# Nanobody swaps against a VapC family toxin

The target is a type II toxin-antitoxin system VapC family toxin from an Acidobacteriota bacterium.

Target sequence: MSKPTSVLDSSAILAVLNAENGATNVEPLLSRSIVSSVNVAEVLTKLVERNISLKNALENFLKLGLKIVEFDVNQAAKVAELRPVTKHLGLSLGDRSCLSLAISENITAVTADKIWSSLNLCKVKVIR

Starting nanobody, numbered sequentially: QVQLQESGGGLVQPGGSLRLSCAASGRTPRAYSMSWFRQAPGKEREFVAVANIFAGFIFYADSVQGRFTVSRDDAKNTVYLQMNSLKPEDTAVYYCAIKIPQQGGNLREYWGQGTQVTVSA

Structure prediction before any mutation:
Amino acid sequence: MSKPTSVLDSSAILAVLNAENGATNVEPLLSRSIVSSVNVAEVLTKLVERNISLKNALENFLKLGLKIVEFDVNQAAKVAELRPVTKHLGLSLGDRSCLSLAISENITAVTADKIWSSLNLCKVKVIR
Amino acid sequence: QVQLQESGGGLVQPGGSLRLSCAASGRTPRAYSMSWFRQAPGKEREFVAVANIFAGFIFYADSVQGRFTVSRDDAKNTVYLQMNSLKPEDTAVYYCAIKIPQQGGNLREYWGQGTQVTVSA
């Protein structure tokens, strides 16, 4: 069984789906990437906000082939633990969900947000 | 310099159909995305449909879902919009846009001049 190499933040996934700068840097990672279900909710919400039907948004999301990691109470506790060390950067619940998963799996967090590069919590790849 | 040429617009009755096409000229690498937007008089330009290069990723605005179909022919760098069951509210200038990969992961966007679609009795 292949071990994942990356956890994708919502911004990295949206770059692929919306054809944003950095999309071509995410594409080669997709087959070995995981995503928190919290970030899935965030991605689908953004697409619906842009007047894309939920059915269409979900169909396209699932074609990415990402392994979705369900968010549970143990992950919630780890997300809360990240608040003190990340609050100066204003990271959202979704950001901390991605980071906590990357830390737990000891793999790279992939994001479009350059401020993550100042963190010393895990390896970070900024796509643009 | 990439130039885009839309065609296929015109006048059509409600319930009718039109097929728009948009071809890129010049030396053009395979586009990452090919999309359609529209703008009615006095309104902001709105998204209609996109066909992304990544494995059949196709999105439609909710207002056209089920009536419009986007497709692309990468060999010709051409995008199509099949518009069925047309309504007066579909009246607009339709623009195509493509995004071409650049070095460093950037995408460069190009726009066509637009083609008029008018739906009236």
């Amino acid at each position: 069984m292949s071990k994942p190499t990356s956890v994708l933040d919502s911004s990295a996934i949206l770059a692929v789906l919306n054809a944003e700068n950095g999309a071509t840097n995410v594409e080669p990672l997709l087959s070995r990437s995981i995503v928190s279900s919290v970030n899935v909710a965030e991605v689908l919400t953004k697409l619906v906000e842009r007047n894309i039907s939920l059915k269409n948004a979900l169909e396209n999301f699932l074609k990415l082939g990402l392994k979705i990691v369900e968010f549970d109470v143990n992950q919630a506790a780890k997300v809360a633990e990240l608040r003190p060390v990340t609050k100066h950067l204003g990271l959202s619940l979704g950001d901390r969900s991605c980071l906590s998963l990357a830390i737990s799996e000891n793999i790279t967090a992939v994001t479009a947000d350059k401020i993550w590069s100042s963190l010393n919590l895990c390896k970070v790849k900024v796509i643009r | 310099q990439v130039q885009l040429q839309e065609s296929g617009g015109g006048l059509v009755q409600p319930g009718g159909s039109l097929r728009l096409s948009c071809a890129a000229s010049g030396r053009t690498p395979r586009a990452y995305s090919m999309s359609w937007f529209r703008q009615a008089p006095g309104k902001e330009r709105e998204f209609v449909a996109v066909a992304n290069i990544f494995a059949g990723f196709i999105f439609y605005a909710d207002s056209v879902q089920g009536r419009f179909t986007v497709s692309r022919d990468d060999a010709k760098n051409t995008v199509y919009l099949q518009m069925n069951s047309l309504k007066p509210e579909d009246t607009a200038v339709y623009y195509c846009a493509i995004k071409i990969p650049q070095q460093g992961g950037n995408l460069r966007e190009y726009w066509g001049q637009g083609t008029q679609v008018t739906v009236s009795a």

All structures and outcomes here are model predictions, and experiments might show something different.

## The binder's CDR3 and CDR2 loops

Problem: Does Gly105Ile, in CDR3, weaken or strengthen predicted binding?

Solution: Neither; it holds steady, and the starting design stays. Binder Gly105 makes a backbone-to-backbone hydrogen bond with target Gly22. Isoleucine keeps that bond, which needs no side chain, and adds packing against target Gly22 and Arg128 without evident benefit.

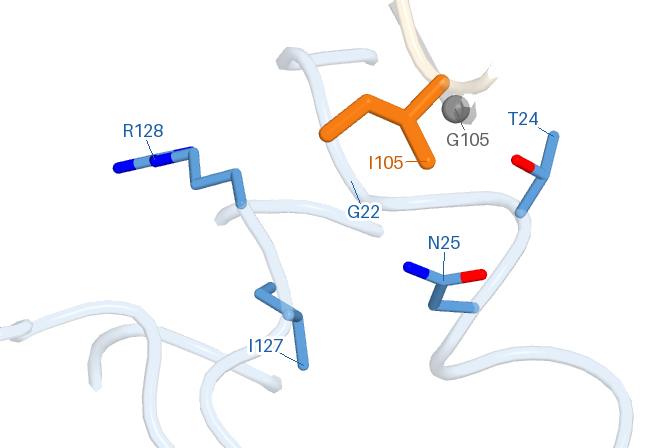
Gly105Ile near target Gly22 and Arg128, with the old side chain gray, the new one orange and target residues blue. Only one of the repeated predictions is pictured each time, with dashes for its possible hydrogen bonds; the text counts only contacts that most of the models share.

Problem: Gain, loss or no change from Ile58Leu in CDR2 with Arg108Ala in CDR3?

Solution: A predicted gain, and both swaps carry forward. The backbone at binder position 58 keeps its hydrogen bond to target Asn60 and loses the one to Asn56. Neither residue at 108 touches the target consistently. These contacts do not explain the gain, and neither swap can be credited alone.

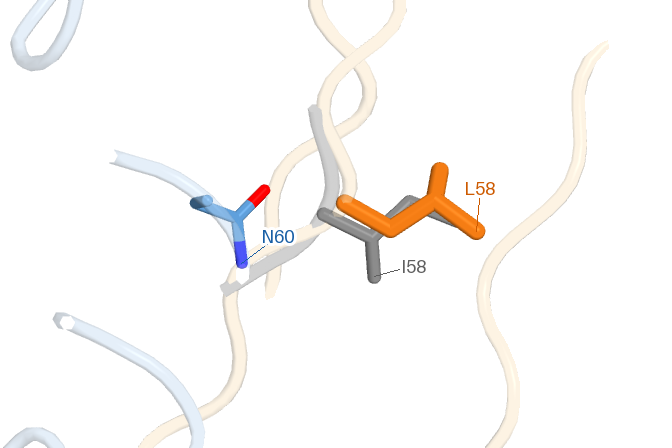
Ile58Leu beside target Asn60.

Problem: Would the Lys99Gln variant, changed in CDR3, bind less well than the best design so far?

Solution: Yes, less well in the model, so it is dropped. Binder Lys99 packs against target Ala19 and hydrogen-bonds to its backbone, whereas glutamine only grazes it. Lysine's longer reach and charged tip probably suit that backbone better.

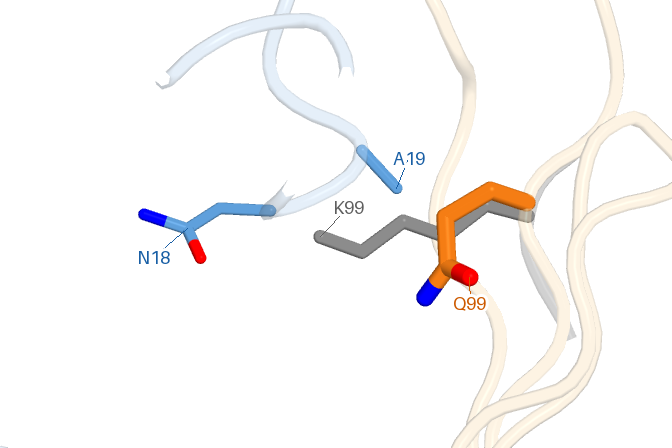
Lys99Gln with target Asn18 and Ala19.

Problem: Is Phe57Leu in CDR2, with Gln103Arg in CDR3, bad news for binding?

Solution: No, good news: predicted binding rises, and both swaps are kept. Binder Phe57 lies against target Leu17, Lys63 and Leu64, while the smaller leucine rests on Asn60 and Lys63. Position 103 has no lasting target contact before or after. Leucine may fit this helix surface better, but its effect is not isolated.

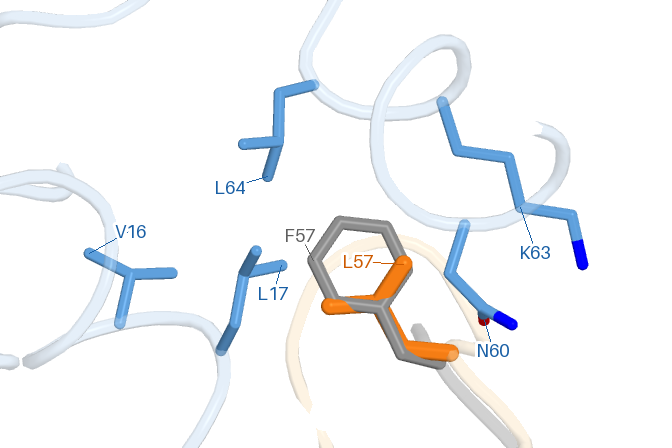
Phe57Leu among target Leu17, Asn60, Lys63 and Leu64.

## Around target Glu27 and Leu17

Problem: Can you tell whether the CDR3 swaps Pro101Arg and Asn106Ser compromise binding?

Solution: They do, severely, in the prediction, and both are discarded. Binder Arg101 keeps proline's contact with target Thr24 and adds a salt bridge to Glu27. Binder Ser106 loses most of asparagine's packing against target Asn21. That loss, or the removal of proline's loop stiffness, may outweigh the new charge pair.

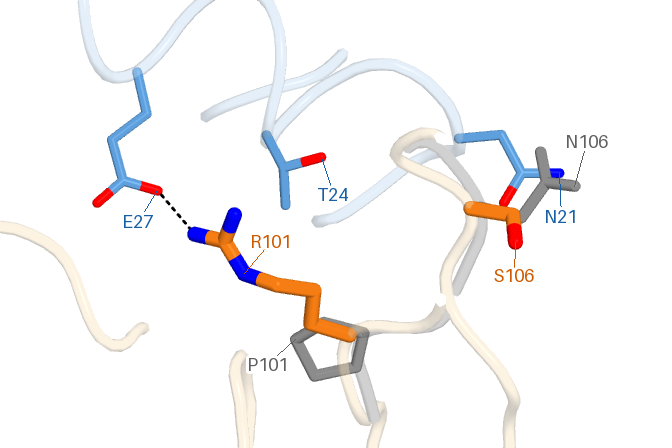
Pro101Arg and Asn106Ser with target Asn21, Thr24 and Glu27.

Problem: True or false: do Asn52Tyr and Ala55Asp, both in CDR2, strengthen binding?

Solution: False; computed binding is essentially unchanged, and neither is kept. Binder Tyr52 retains asparagine's hydrogen bond to the backbone of target Leu17 and adds packing against Leu17 and Ala19. Binder Asp55 loses alanine's faint contact with target Lys63, forming no salt bridge despite their opposite charges. The swaps could each be neutral or could cancel out.

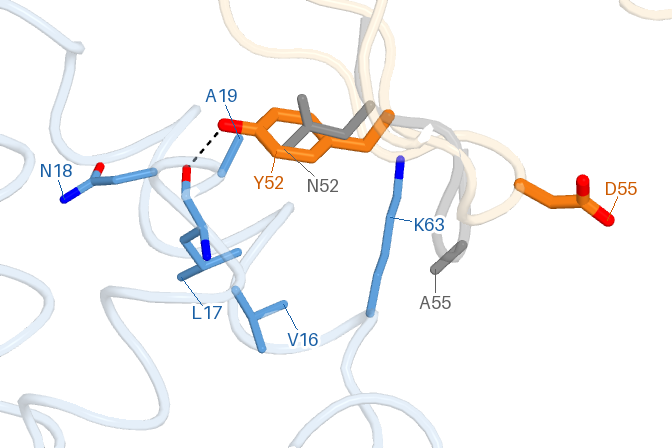
Asn52Tyr and Ala55Asp with target Leu17, Ala19 and Lys63.

Problem: Does Phe59Asp, in CDR2, weaken or strengthen binding?

Solution: It greatly weakens predicted binding and is dropped. Binder Phe59 packs against target Leu17, Ile52 and Asn60, a largely hydrophobic patch. With aspartate, the model cannot place the residue reliably, so its contacts are uncertain. A short, charged side chain is probably a poor substitute for a ring covering nonpolar surface.

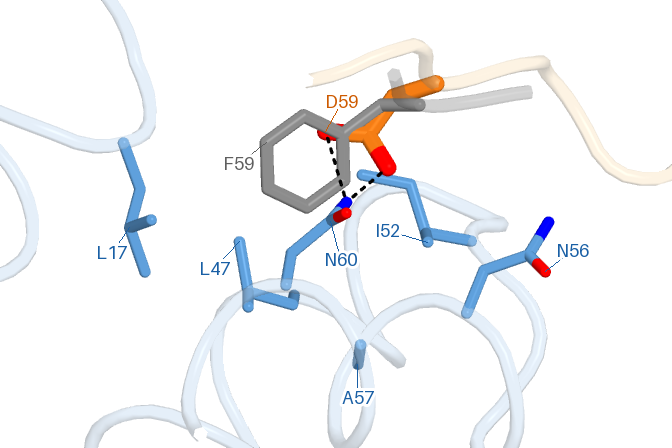
Phe59Asp by target Leu17, Ile52 and Asn60.

Problem: Gain, loss or no change from Phe54Val in CDR2?

Solution: No real change is predicted, so phenylalanine stays. Binder Phe54 rests on target Glu27, Leu30 and Leu64, while valine only brushes Val16, Glu27 and Leu30. Binder Asn52 also loses its hydrogen bond to target Leu17. The ring at 54 appears dispensable, at least when its replacement is hydrophobic.

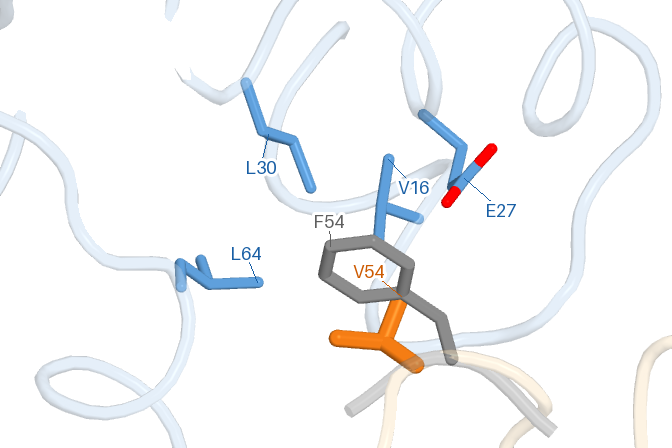
Phe54Val with target Val16, Glu27, Leu30 and Leu64.

Problem: Would a variant with Tyr32Val in CDR1 and Leu107Tyr in CDR3 bind less well than the best design so far?

Solution: Yes, it is expected to bind less well, and is set aside. Binder Tyr32 packs against target Ala19, Ala23, Thr24 and Glu27, and hydrogen-bonds to Glu27 and the Val16 backbone. Valine hardly reaches Ala19. Binder Tyr107 keeps leucine's packing on target Ala19 and Glu20 but trades a backbone hydrogen bond to Asn21 for packing. Losing Tyr32's ring and hydroxyl is a plausible cause, though either swap could contribute.

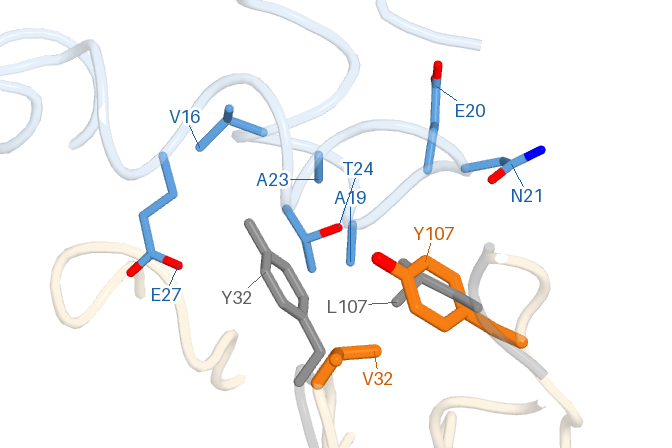
Tyr32Val and Leu107Tyr with target Ala19, Glu20, Asn21 and Glu27.

## CDR2 along target Asn60 and Lys63

Problem: Is Ala55Lys bad news for binding?

Solution: No, predicted binding improves, and this variant becomes the best design so far. Alanine and lysine at binder position 55 both only skim target Lys63. Elsewhere, binder Tyr32 loses its hydrogen bond to target Val16, and binder Pro101 its packing on target Thr24. The contacts offer no explanation for the gain.

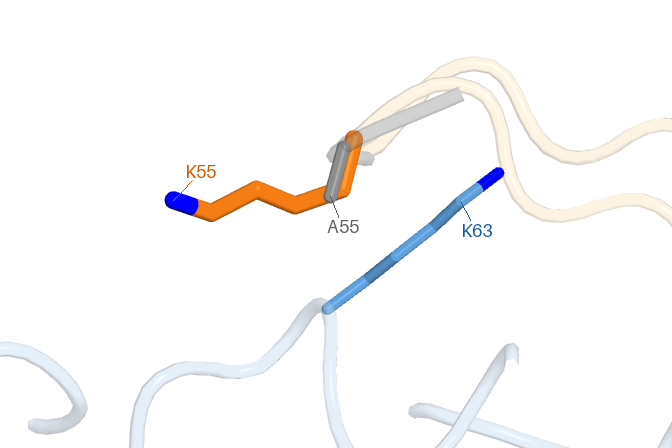
Ala55Lys near target Lys63.

Problem: Do Gly56Trp and Phe59Ser together compromise binding?

Solution: Yes, modelled binding falls sharply, and neither is kept. Binder Trp56 packs against target Lys63 and Leu64, where glycine makes only slight contact with Lys63. Binder Ser59 hydrogen-bonds to target Asn60 but gives up all of phenylalanine's packing. Given the aspartate result, uncovering that hydrophobic patch is the likelier cause, although tryptophan is not tested alone.

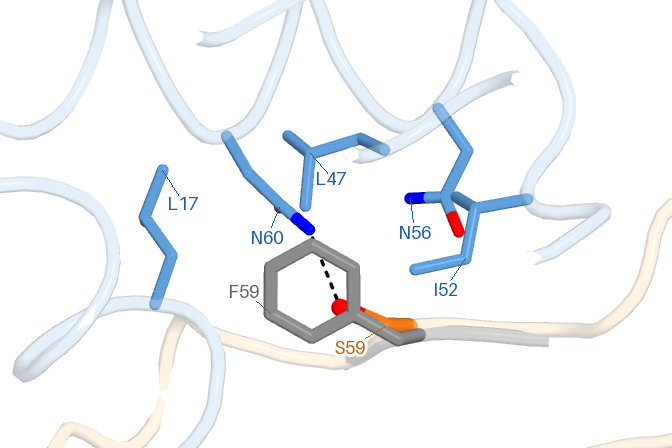
Phe59Ser with target Leu17, Ile52 and Asn60.

Problem: True or false: does Gly56Arg strengthen binding?

Solution: False; predicted binding is about the same, so glycine stays. Binder Arg56 turns glycine's marginal contact with target Lys63 into a hydrogen bond, but through its own backbone. The position seems to have room for a long side chain that contributes little.

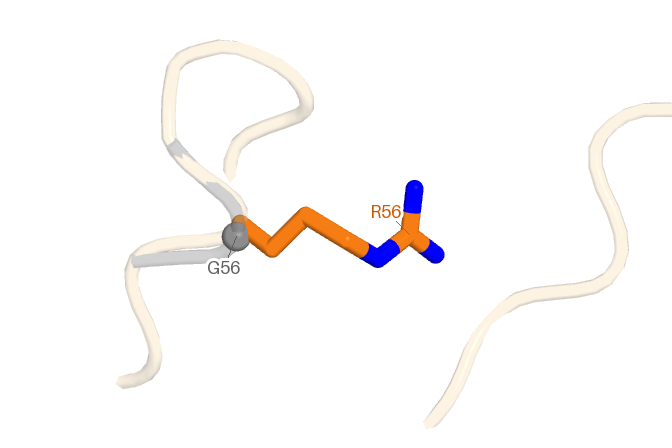
Gly56Arg, with no target residue close enough to be drawn.

Problem: Does Phe59His, with Gly104Thr in CDR3, weaken or strengthen binding?

Solution: The pair weakens predicted binding by a wide margin and is dropped. Like phenylalanine, binder His59 packs against target Leu17, Ile52 and Asn60, and it adds a hydrogen bond to Asn60. Binder Thr104 loses glycine's light touch on target Asn25. Histidine's polar ring may suit the patch poorly despite reaching the same residues, or threonine may restrict the loop.

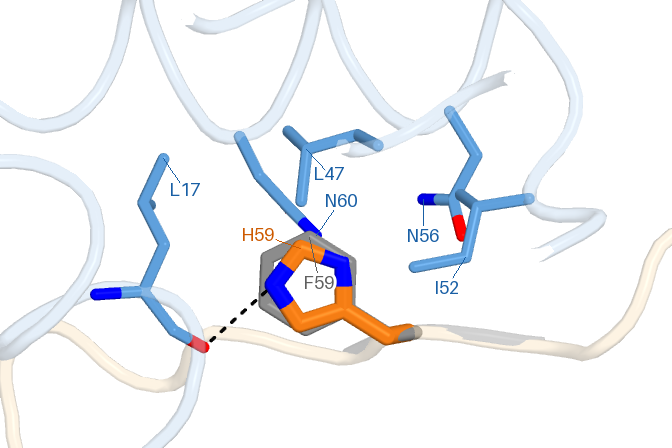
Phe59His against target Leu17, Ile52 and Asn60.

## CDR2 side chains and the loop at target Asn21

Problem: Gain, loss or no change from Phe54Lys with Asn106Gln?

Solution: A predicted loss, so both are left behind. Binder Phe54, which now packs against target Val16, Glu27 and Leu30, gives way to a lysine resting only on Leu64, with no salt bridge to Glu27. Binder Gln106 keeps the packing on target Asn21 and adds a hydrogen bond. Since valine is tolerated at 54, charge may be the trouble, but the swaps are not separated.

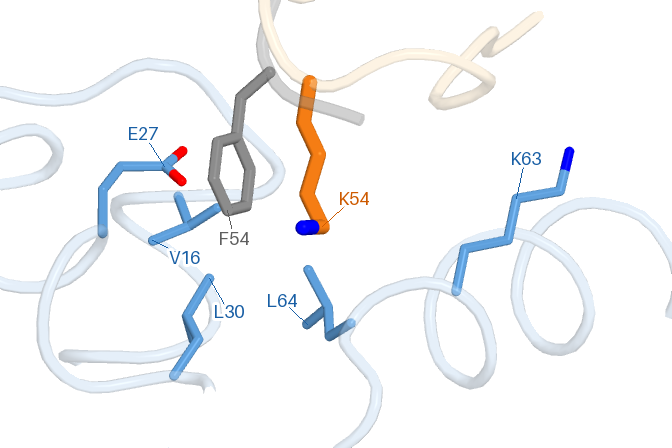
Phe54Lys with target Val16, Glu27, Leu30 and Leu64.

Problem: Would a variant with Phe54Val and Asn106Lys bind less well than the best design so far?

Solution: No, about as well in the model, and it is not adopted. Binder Val54 keeps contact with target Val16 and Glu27 but not Leu30, and binder Lys106 packs against target Asn21 as asparagine does. Binder Tyr32 loses its contacts with target Glu27 while regaining a hydrogen bond to Val16. Both swapped positions seem to allow some variety.

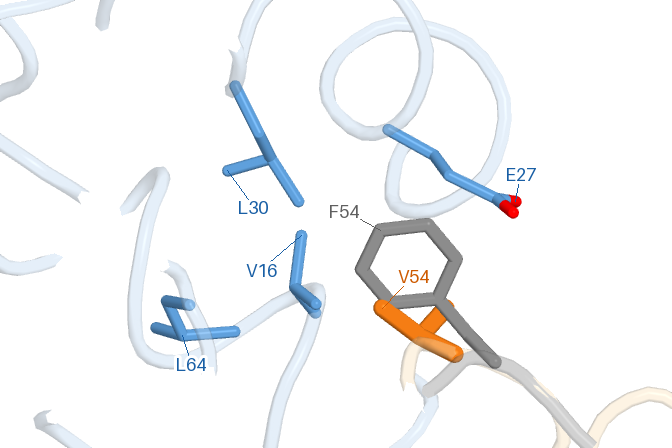
Phe54Val beside target Val16, Glu27 and Leu30.

Problem: Is Phe59Thr with Leu107Tyr bad news for binding?

Solution: Yes, predicted binding suffers, and neither swap is kept. Binder Thr59 touches target Ile52 and hydrogen-bonds to Asn60, but loses phenylalanine's contact with Leu17. Binder Tyr107 shifts its packing from target Ala19 and Glu20 to Glu20 and Asn21, keeping the backbone hydrogen bond to Asn21. Reduced hydrophobic cover at 59 fits the earlier results, though Tyr107 may share the blame.

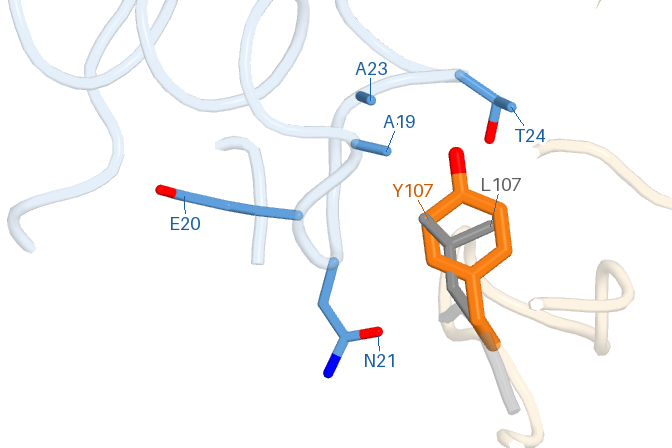
Leu107Tyr with target Ala19, Glu20 and Asn21.

## The whole interface

The best design overall carries Ala55Lys, Phe57Leu, Ile58Leu, Gln103Arg and Arg108Ala. It is predicted to bind far better than the starting nanobody, and its interface is modelled with confidence.

Final sequence: QVQLQESGGGLVQPGGSLRLSCAASGRTPRAYSMSWFRQAPGKEREFVAVANIFKGLLFYADSVQGRFTVSRDDAKNTVYLQMNSLKPEDTAVYYCAIKIPQRGGNLAEYWGQGTQVTVSA

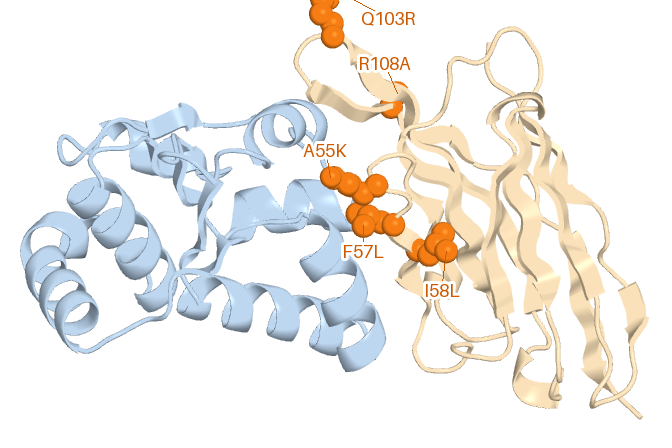
The final complex, with the target pale blue, the binder pale orange and side chains that differ from the start as orange spheres.

## What this target wants

The predictions most clearly favor phenylalanine at binder position 59, covering target Leu17, Ile52 and Asn60. Every variant with a polar or charged residue there fares worse, even with an added hydrogen bond. They also favor binder Lys99 over glutamine for reaching the backbone of target Ala19.

Paired swaps give weaker support for keeping binder Tyr32 against target Ala19, Ala23, Thr24 and Glu27, along with Pro101 and Leu107 in CDR3. Binder position 54 appears to suit a hydrophobic side chain, large or small, and position 106 one that still packs against target Asn21. Larger residues tried singly at binder positions 56 and 105 bring no benefit.

Near target Asn60 and Lys63, the predictions favor binder Lys55, as well as Leu57 and Leu58 together with their respective partners, Arg103 and Ala108. They argue against shortening Lys99, putting lysine at 54 alongside Gln106, and above all trading the hydrophobic cover at 59 for polar contacts.